Nanobody variants against the bacterial ribonuclease VapC

Target sequence: MFLLDTNIVSELRKIRPHGAVVAWIESVADADLHLSAVTLGEIQAGIEITRDQDVIKAVEIEVWADQASATYNVLPMDASTFRVWAKLMHRQSNTVYEDAMIAATAIVHKLTVVTRNTRDFERFNVPLFNPFGD

Starting nanobody: QVQLQESGGGLVQPGGSLRLSCAASGSISSKNIYGWYRQVPGKERELVATILPTGRTKFADSARGRFTISRGNAKNTVYLQMNNLKPEDTAVYYCWSEHVLVPNIETWGQGTQVTVSS

Predicted structure:
């Protein structure tokens, strides 16, 4: 099954999300869709930046995040996942550290990472799927 | 695109009950959230209750304990049972639906008036 990268979740939240991504998400059973706790953390960080400028918008995003996390499988990172993450991070820049957390989660749970940035994930040797088709 | 039609509004005395219905038609997604909002003239719409695709429900504080929300999946209908109604519950009630992951795919009904008055 599938683990959504943060960029897919961000795409779905756009005013006019890419039609291929929406069609793909509709074609997948809810039981096969997974979110990472890392993605929810990244979303919350964005919510806090938004709250400094637009409290109403920040609340809207928070409600969405609560509903998504109540509906789908949100995968935590336990000690074994962090050990996989540390192995993936060996000789890597800290700029990929969230991507490596998502990749480690996918490895531990045997999931395909869904992302537009397949090049960025190739270094981690995880199954990849790009719903944009590019 | 889903289309929503409300029914069941009307005039009721304080302490009374009403049951609102929302019929969904068109392109219905299994990933949709359904809910009810209400609006008093001159104020913003406020959430009353939601039901997730999982069946999990949430209520605004003003509704908790008095209202229930349910879904008749075979009929694509969402119900709001409103008990112990108060004058402050007077509003236009809107059925609402939105995709869990794609929040800009949302639909509103046209609204049904609920008036709580003696």
């Amino acid at each position: 099954m599938f683990l959504l990268d943060t960029n897919i979740v961000s795409e779905l939240r756009k005013i006019r999300p890419h039609g291929a991504v929406v069609a793909w998400i509709e074609s997948v059973a809810d039981a096969d869709l997974h979110l990472s706790a890392v993605t929810l953390g990244e979303i919350q960080a964005g919510i806090e930046i938004t709250r400094d400028q637009d409290v109403i918008k920040a609340v809207e995003i928070e409600v969405w995040a609560d509903q998504a996390s109540a509906t789908y499988n949100v995968l935590p990172m336990d000690a074994s996942t962090f050990r996989v993450w540390a192995k993936l991070m060996h000789r890597q820049s800290n700029t990929v550290y969230e991507d490596a957390m998502i990749a480690a989660t996918a490895i531990v749970h045997k999931l395909t990472v869904v992302t537009r940035n397949t090049r960025d994930f190739e270094r981690f040797n995880v199954p990849l799927f790009n719903p944009f088709g590019d | 695109q889903v289309q929503l039609q409300e029914s069941g509004g009307g005039l009721v005395q304080p302490g009374g009950s009403l049951r609102l219905s929302c019929a969904a038609s068109g392109s219905i997604s299994s990933k949709n959230i359904y809910g009810w909002y209400r609006q008093v003239p001159g104020k913003e719409r406020e959430l009353v209750a939601t039901i997730l695709p999982t069946g999990r429900t949430k209520f605004a504080d003003s509704a908790r304990g008095r209202f229930t929300i349910s879904r008749g999946n075979a009929k694509n209908t969402v119900y709001l049972q409103m008990n112990n109604l108060k004058p402050e519950d007077t509003a236009v009630y809107y059925c609402w639906s939105e995709h869990v992951l794609v929040p800009n795919i949302e639909t509103w009904g046209q609204g049904t008036q609920v008036t709580v008055s003696s």

The site was a largely helical VapC surface combining hydrophobic L12, I25, W64 and Y72 with polar E26, D30, Q67 and T71. Numbering runs sequentially along each chain, without an antibody scheme. All structures and binding outcomes were computed, not measured. Swaps are in the nanobody, and the residues they contact are VapC's. Each variant was built on and compared with the template, the best design so far.

The first variant combined L52->G in CDR2 with V100->I in CDR3. L52 had rested on Q67, and V100 against A68, T71 and Y72. The predicted verdict was a greatly impaired binder. No reliable pose emerged, though glycine presumably gave up the Q67 packing.

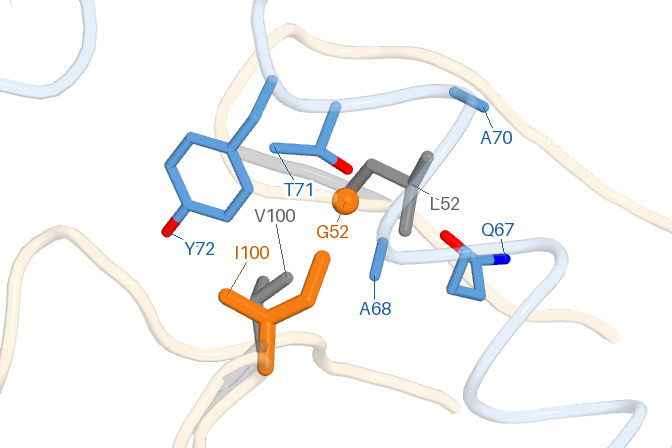
V100->I and L52->G near Q67, T71 and Y72, with old side chains gray, new ones orange and target residues blue. Here and below, any dashes link polar atoms that lie close in one sampled model; the discussion ignores those that don't recur across predictions.

P53->I and T54->D replaced CDR2 residues lying on T71, while V102->Y and P103->F replaced CDR3 contacts with L12, R13 and W64. Computed against the template, the outcome was strongly negative for binding. The nanobody could not be placed with confidence; tyrosine may have been too bulky beside L12.

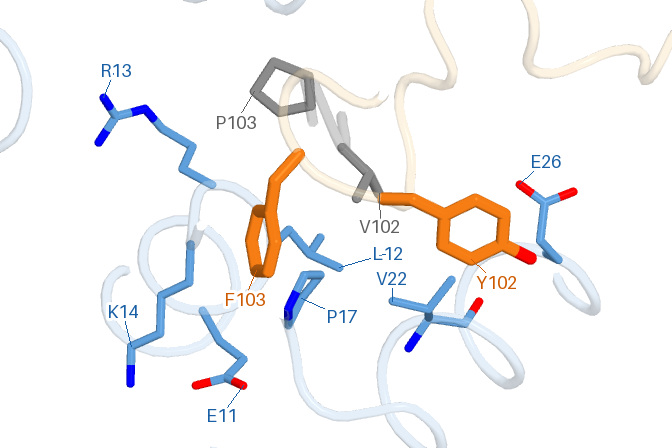
P103->F and V102->Y overlaid on the template's pose, near target L12, R13 and V22.

P53->Y and T54->V, at T71, came with H99->R and L101->H. H99 had hydrogen-bonded to E26, and L101 had nestled among L12, I25 and Y72. The prediction was that these swaps greatly weakened binding. The pose was uncertain, but polar histidine plausibly suited that hydrophobic patch poorly.

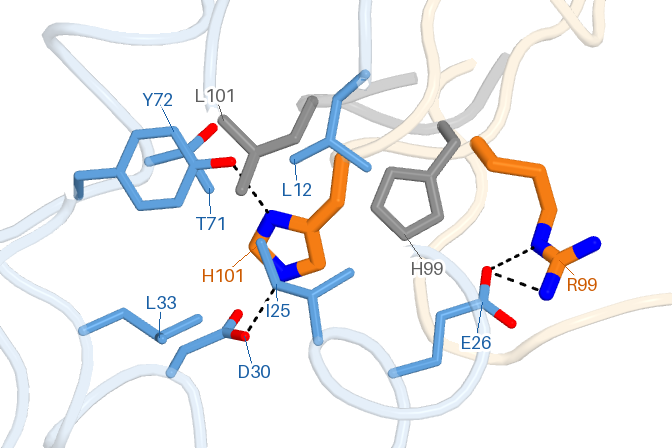
L101->H and H99->R near target L12, I25, E26 and Y72.

S29->L, L52->Q and I105->E changed residues that had, respectively, hydrogen-bonded to E26, leaned on Q67 and grazed V22. The result was modeled as a far looser binder than the template. Without a dependable pose, the cause stayed unclear.

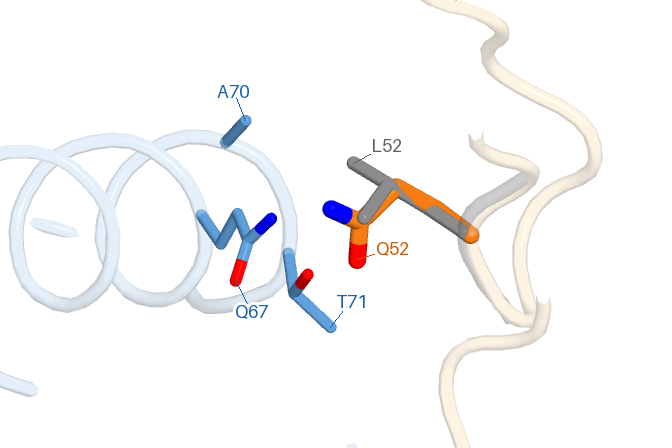
L52->Q overlaid on the template's pose, near target Q67, A70 and T71.

S30->T altered a marginal contact with D30, while V100->K and P103->K altered the packing around Y72 and W64. Together they were predicted to impair binding severely. No convincing complex formed, perhaps because lysine is costly to bury and, at 103, would face the target's R13.

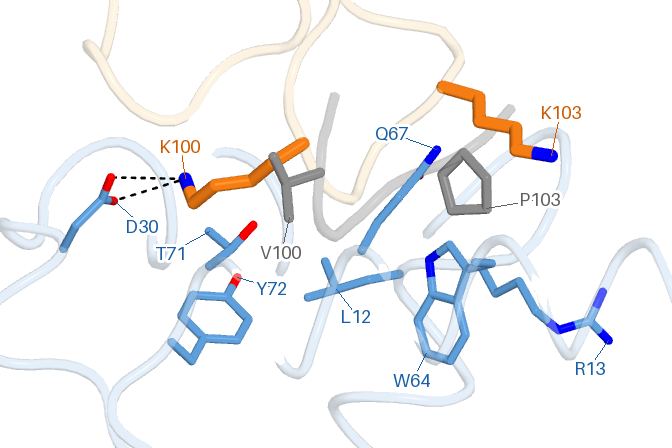
V100->K and P103->K near target R13, W64 and Y72.

R56->F replaced a residue skimming A70, and N104->D one that touched I15 and hydrogen-bonded to the R13 and K14 backbone. In the model, the pair neither helped nor hurt binding appreciably, so the template stayed. F56 made no lasting contact, and D104 lay against I15 and P17 without those bonds. New packing by the nanobody's I105 may have offset the losses, which included hydrogen bonds to E26.

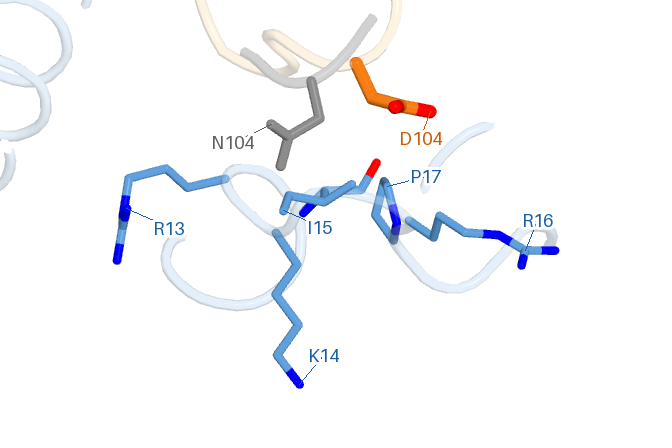
N104->D near target R13, K14, I15 and P17.

K31->D in CDR1 accompanied V100->T, beside Y72, and I105->V, near V22. K31 had formed a salt bridge with D30 and hydrogen bonds to the I25 and V28 backbone. The computed verdict was a badly impaired binder. No pose was trustworthy, but aspartate would likely repel D30 and cannot donate those bonds.

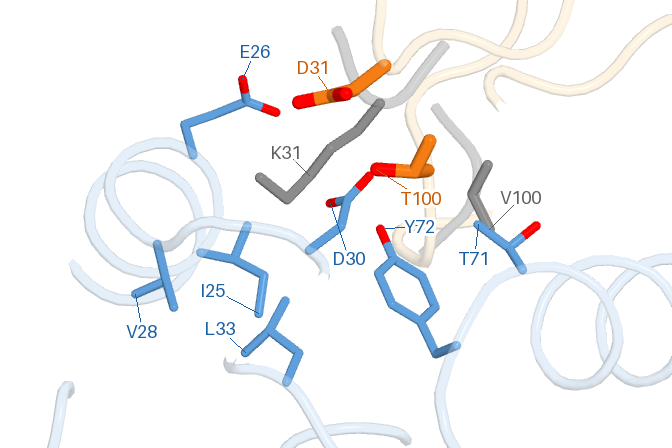
K31->D and V100->T overlaid on the template's pose, near target D30, T71 and Y72.

K31->R changed the same lysine, alongside V102->I at L12 and N104->S at the R13 to I15 stretch. The computed outcome was positive for binding, and this became the template. R31 kept the lysine's bonds and added A29, I102 reached V22 and I25, and S104 made only glancing contact. The nanobody's R56 and K58 gained salt bridges to D66. These additions plausibly outweighed the lost hydrogen bonds, though no swap was isolated.

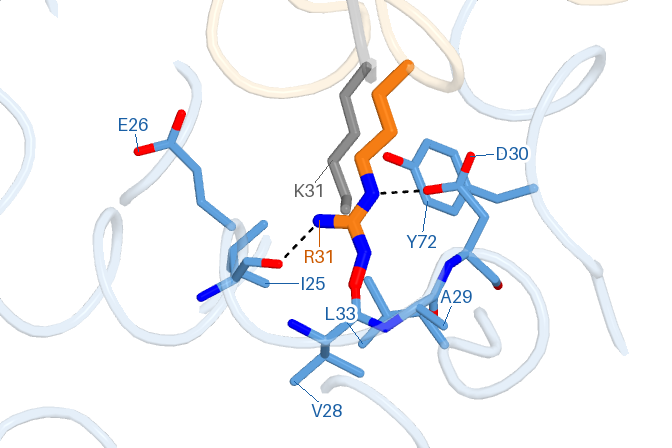
K31->R near target I25, V28, A29 and D30.

N32->Y and E98->R replaced residues with no persistent target contact. The prediction was that they strengthened binding, and both were carried forward. R98 hydrogen-bonded to Q67, Y32 brushed E26, and neighboring R31 also engaged E26. Removing a negative charge near a site with several acidic residues may have helped.

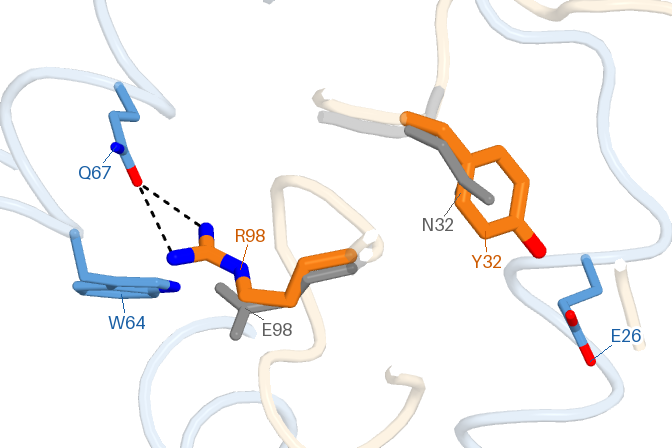
E98->R and N32->Y near target E26, W64 and Q67.

R31->K, H99->M and V100->S changed the salt-bridge partner of D30, a histidine now only grazing Y72, and the valine against A68, T71 and Y72. This was modeled as a looser binder than the template. K31 retained the bridge and M99 lay on E26. S100 hydrogen-bonded to Y72 but lost the A68 and Y72 packing and the backbone bond to W64, probably a poor trade.

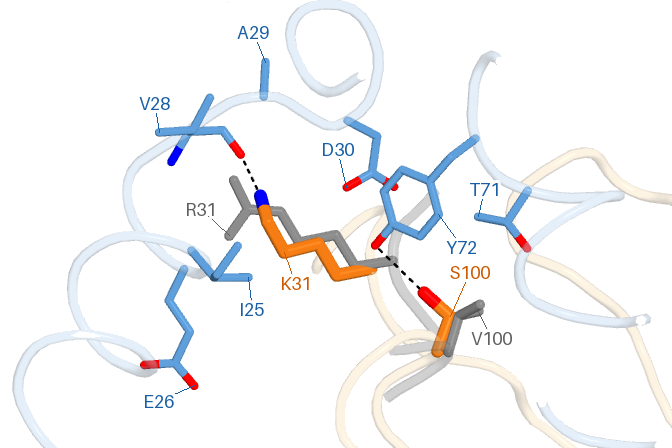
R31->K and V100->S near target D30, T71 and Y72.

S30->H and R31->H replaced residues bonded to D30, and P103->F the proline against R13 and W64. They were predicted to make little difference to binding and were not kept. Both histidines touched D30, H31 hydrogen-bonded to D30 and Y72, and F103 added E60 packing and a backbone bond to L12. These gains may have balanced the lost salt bridge.

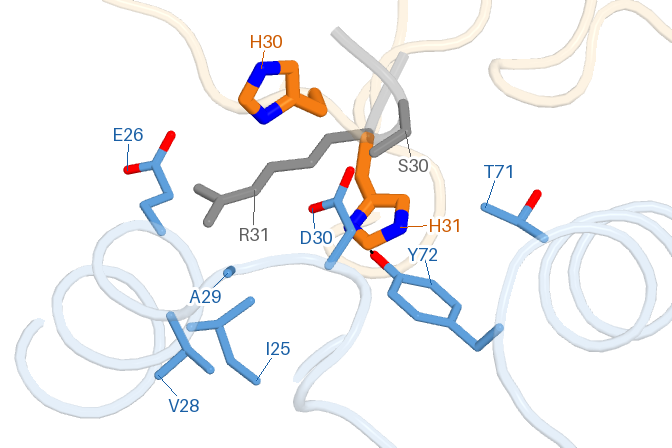
R31->H and S30->H near target D30 and Y72.

S30->P and R31->K, both at D30, joined R98->Y at Q67 and L101->D at L12 and Y72. In the model, the set hurt binding greatly. The pose was unresolved; forcing a carboxylate into the leucine's hydrophobic seat was a likely cause.

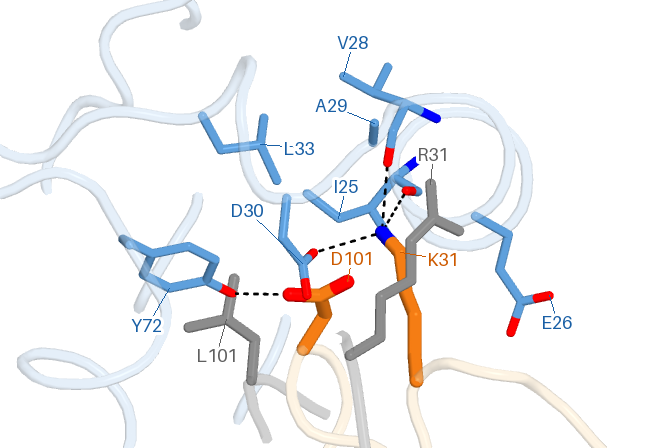
R31->K and L101->D near target I25, D30 and Y72.

S30->N, T54->P, R98->K and V100->T altered, in turn, a bond to D30, faint contact with A70 and T71, a bond to Q67, and the valine's packing. The predicted verdict was an impaired binder. N30 bonded to D30 through its backbone and P54 stayed peripheral, but K98 scarcely reached Q67 and T100 held only T71. Either loss could have mattered.

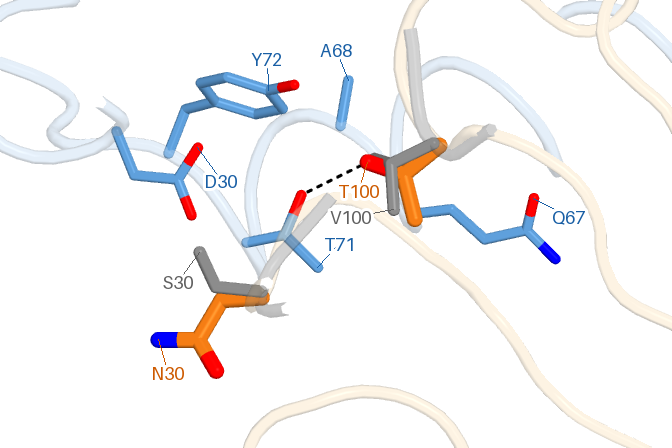
V100->T and S30->N near target D30, A68, T71 and Y72.

I33->V shortened a residue on Q67. With it came Y34->V and R56->D, where no stable contact existed, and H99->Q at the edge of Y72. Computed against the template, the outcome was positive for binding, and this variant took its place. Q99 hydrogen-bonded to E26 as R31 let go of it, and V100 joined V33 against Q67, possibly using room the smaller residue left. V34 stayed clear and D56 only skimmed A70, so contacts did not explain any part they played.

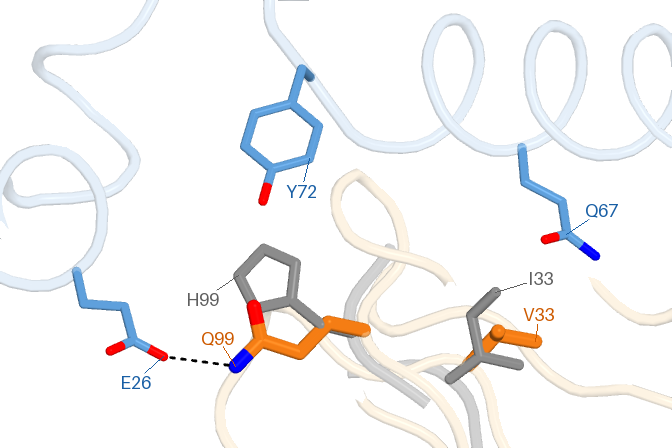
I33->V and H99->Q near target E26, Q67 and Y72.

V100->I, P103->I and S104->T enlarged residues lying respectively on the Q67 to Y72 stretch, on R13 and W64, and on I15. The prediction was that they weakened binding. I100 and T104 kept their partners, but I103 lost W64, as did the backbone of the nanobody's L101. A poorer fit around that tryptophan seemed the likeliest reason.

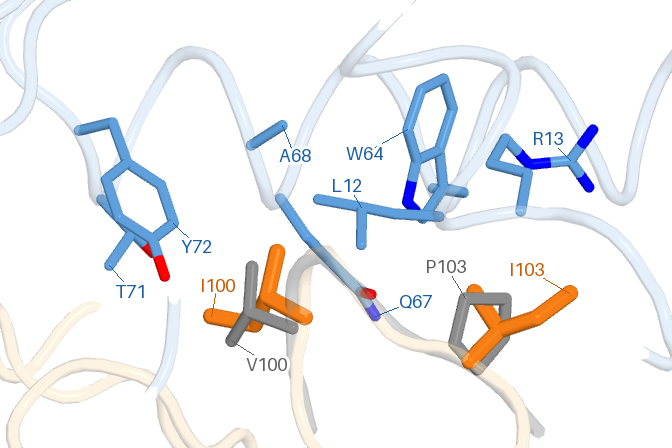
V100->I and P103->I near target R13, W64 and Y72.

P53->Q, K58->G, R98->P and L101->V changed residues that had rested on T71, grazed D66, bonded to Q67, and sat against L12 and Y72. The result was modeled as a much looser binder than the template. No credible pose was found; proline may have distorted CDR3, and valine may have been too short at 101.

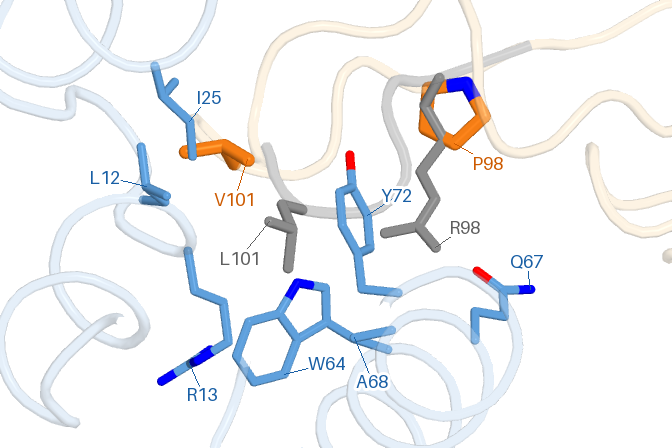
L101->V and R98->P overlaid on the template's pose, near target L12, Q67 and Y72.

The best design carried K31->R, N32->Y, I33->V, Y34->V, R56->D, E98->R, H99->Q, V102->I and N104->S. It had a confidently modeled interface and was predicted to bind far better than the start.

Final nanobody: QVQLQESGGGLVQPGGSLRLSCAASGSISSRYVVGWYRQVPGKERELVATILPTGDTKFADSARGRFTISRGNAKNTVYLQMNNLKPEDTAVYYCWSRQVLIPSIETWGQGTQVTVSS

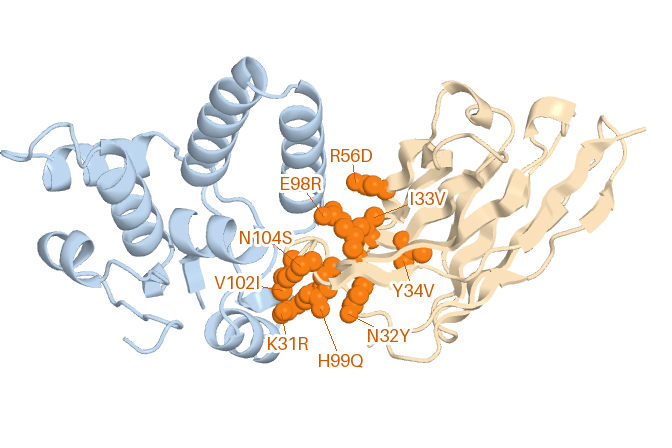
The whole final complex, with VapC pale blue, the nanobody pale orange and side chains differing from the start as orange spheres.

The predictions favored a hydrophobic CDR3 core: V100 against A68, T71 and Y72, L101 against L12 and Y72, and both backbones bonded to W64. Beside these they favored an aliphatic residue at 102 and, at 103, one that kept contact with W64, as proline did and phenylalanine could. Around the core they favored hydrogen-bond donors, with R31 facing the target's D30, R98 facing Q67 and Q99 facing E26. Every variant that replaced the nanobody's L52, P53, V100 or L101 was predicted to be worse, although swaps always came in groups and individual blame remained an inference. The predictions argued most against polar or charged side chains at 100 and 101 and, more tentatively, an acid at 31.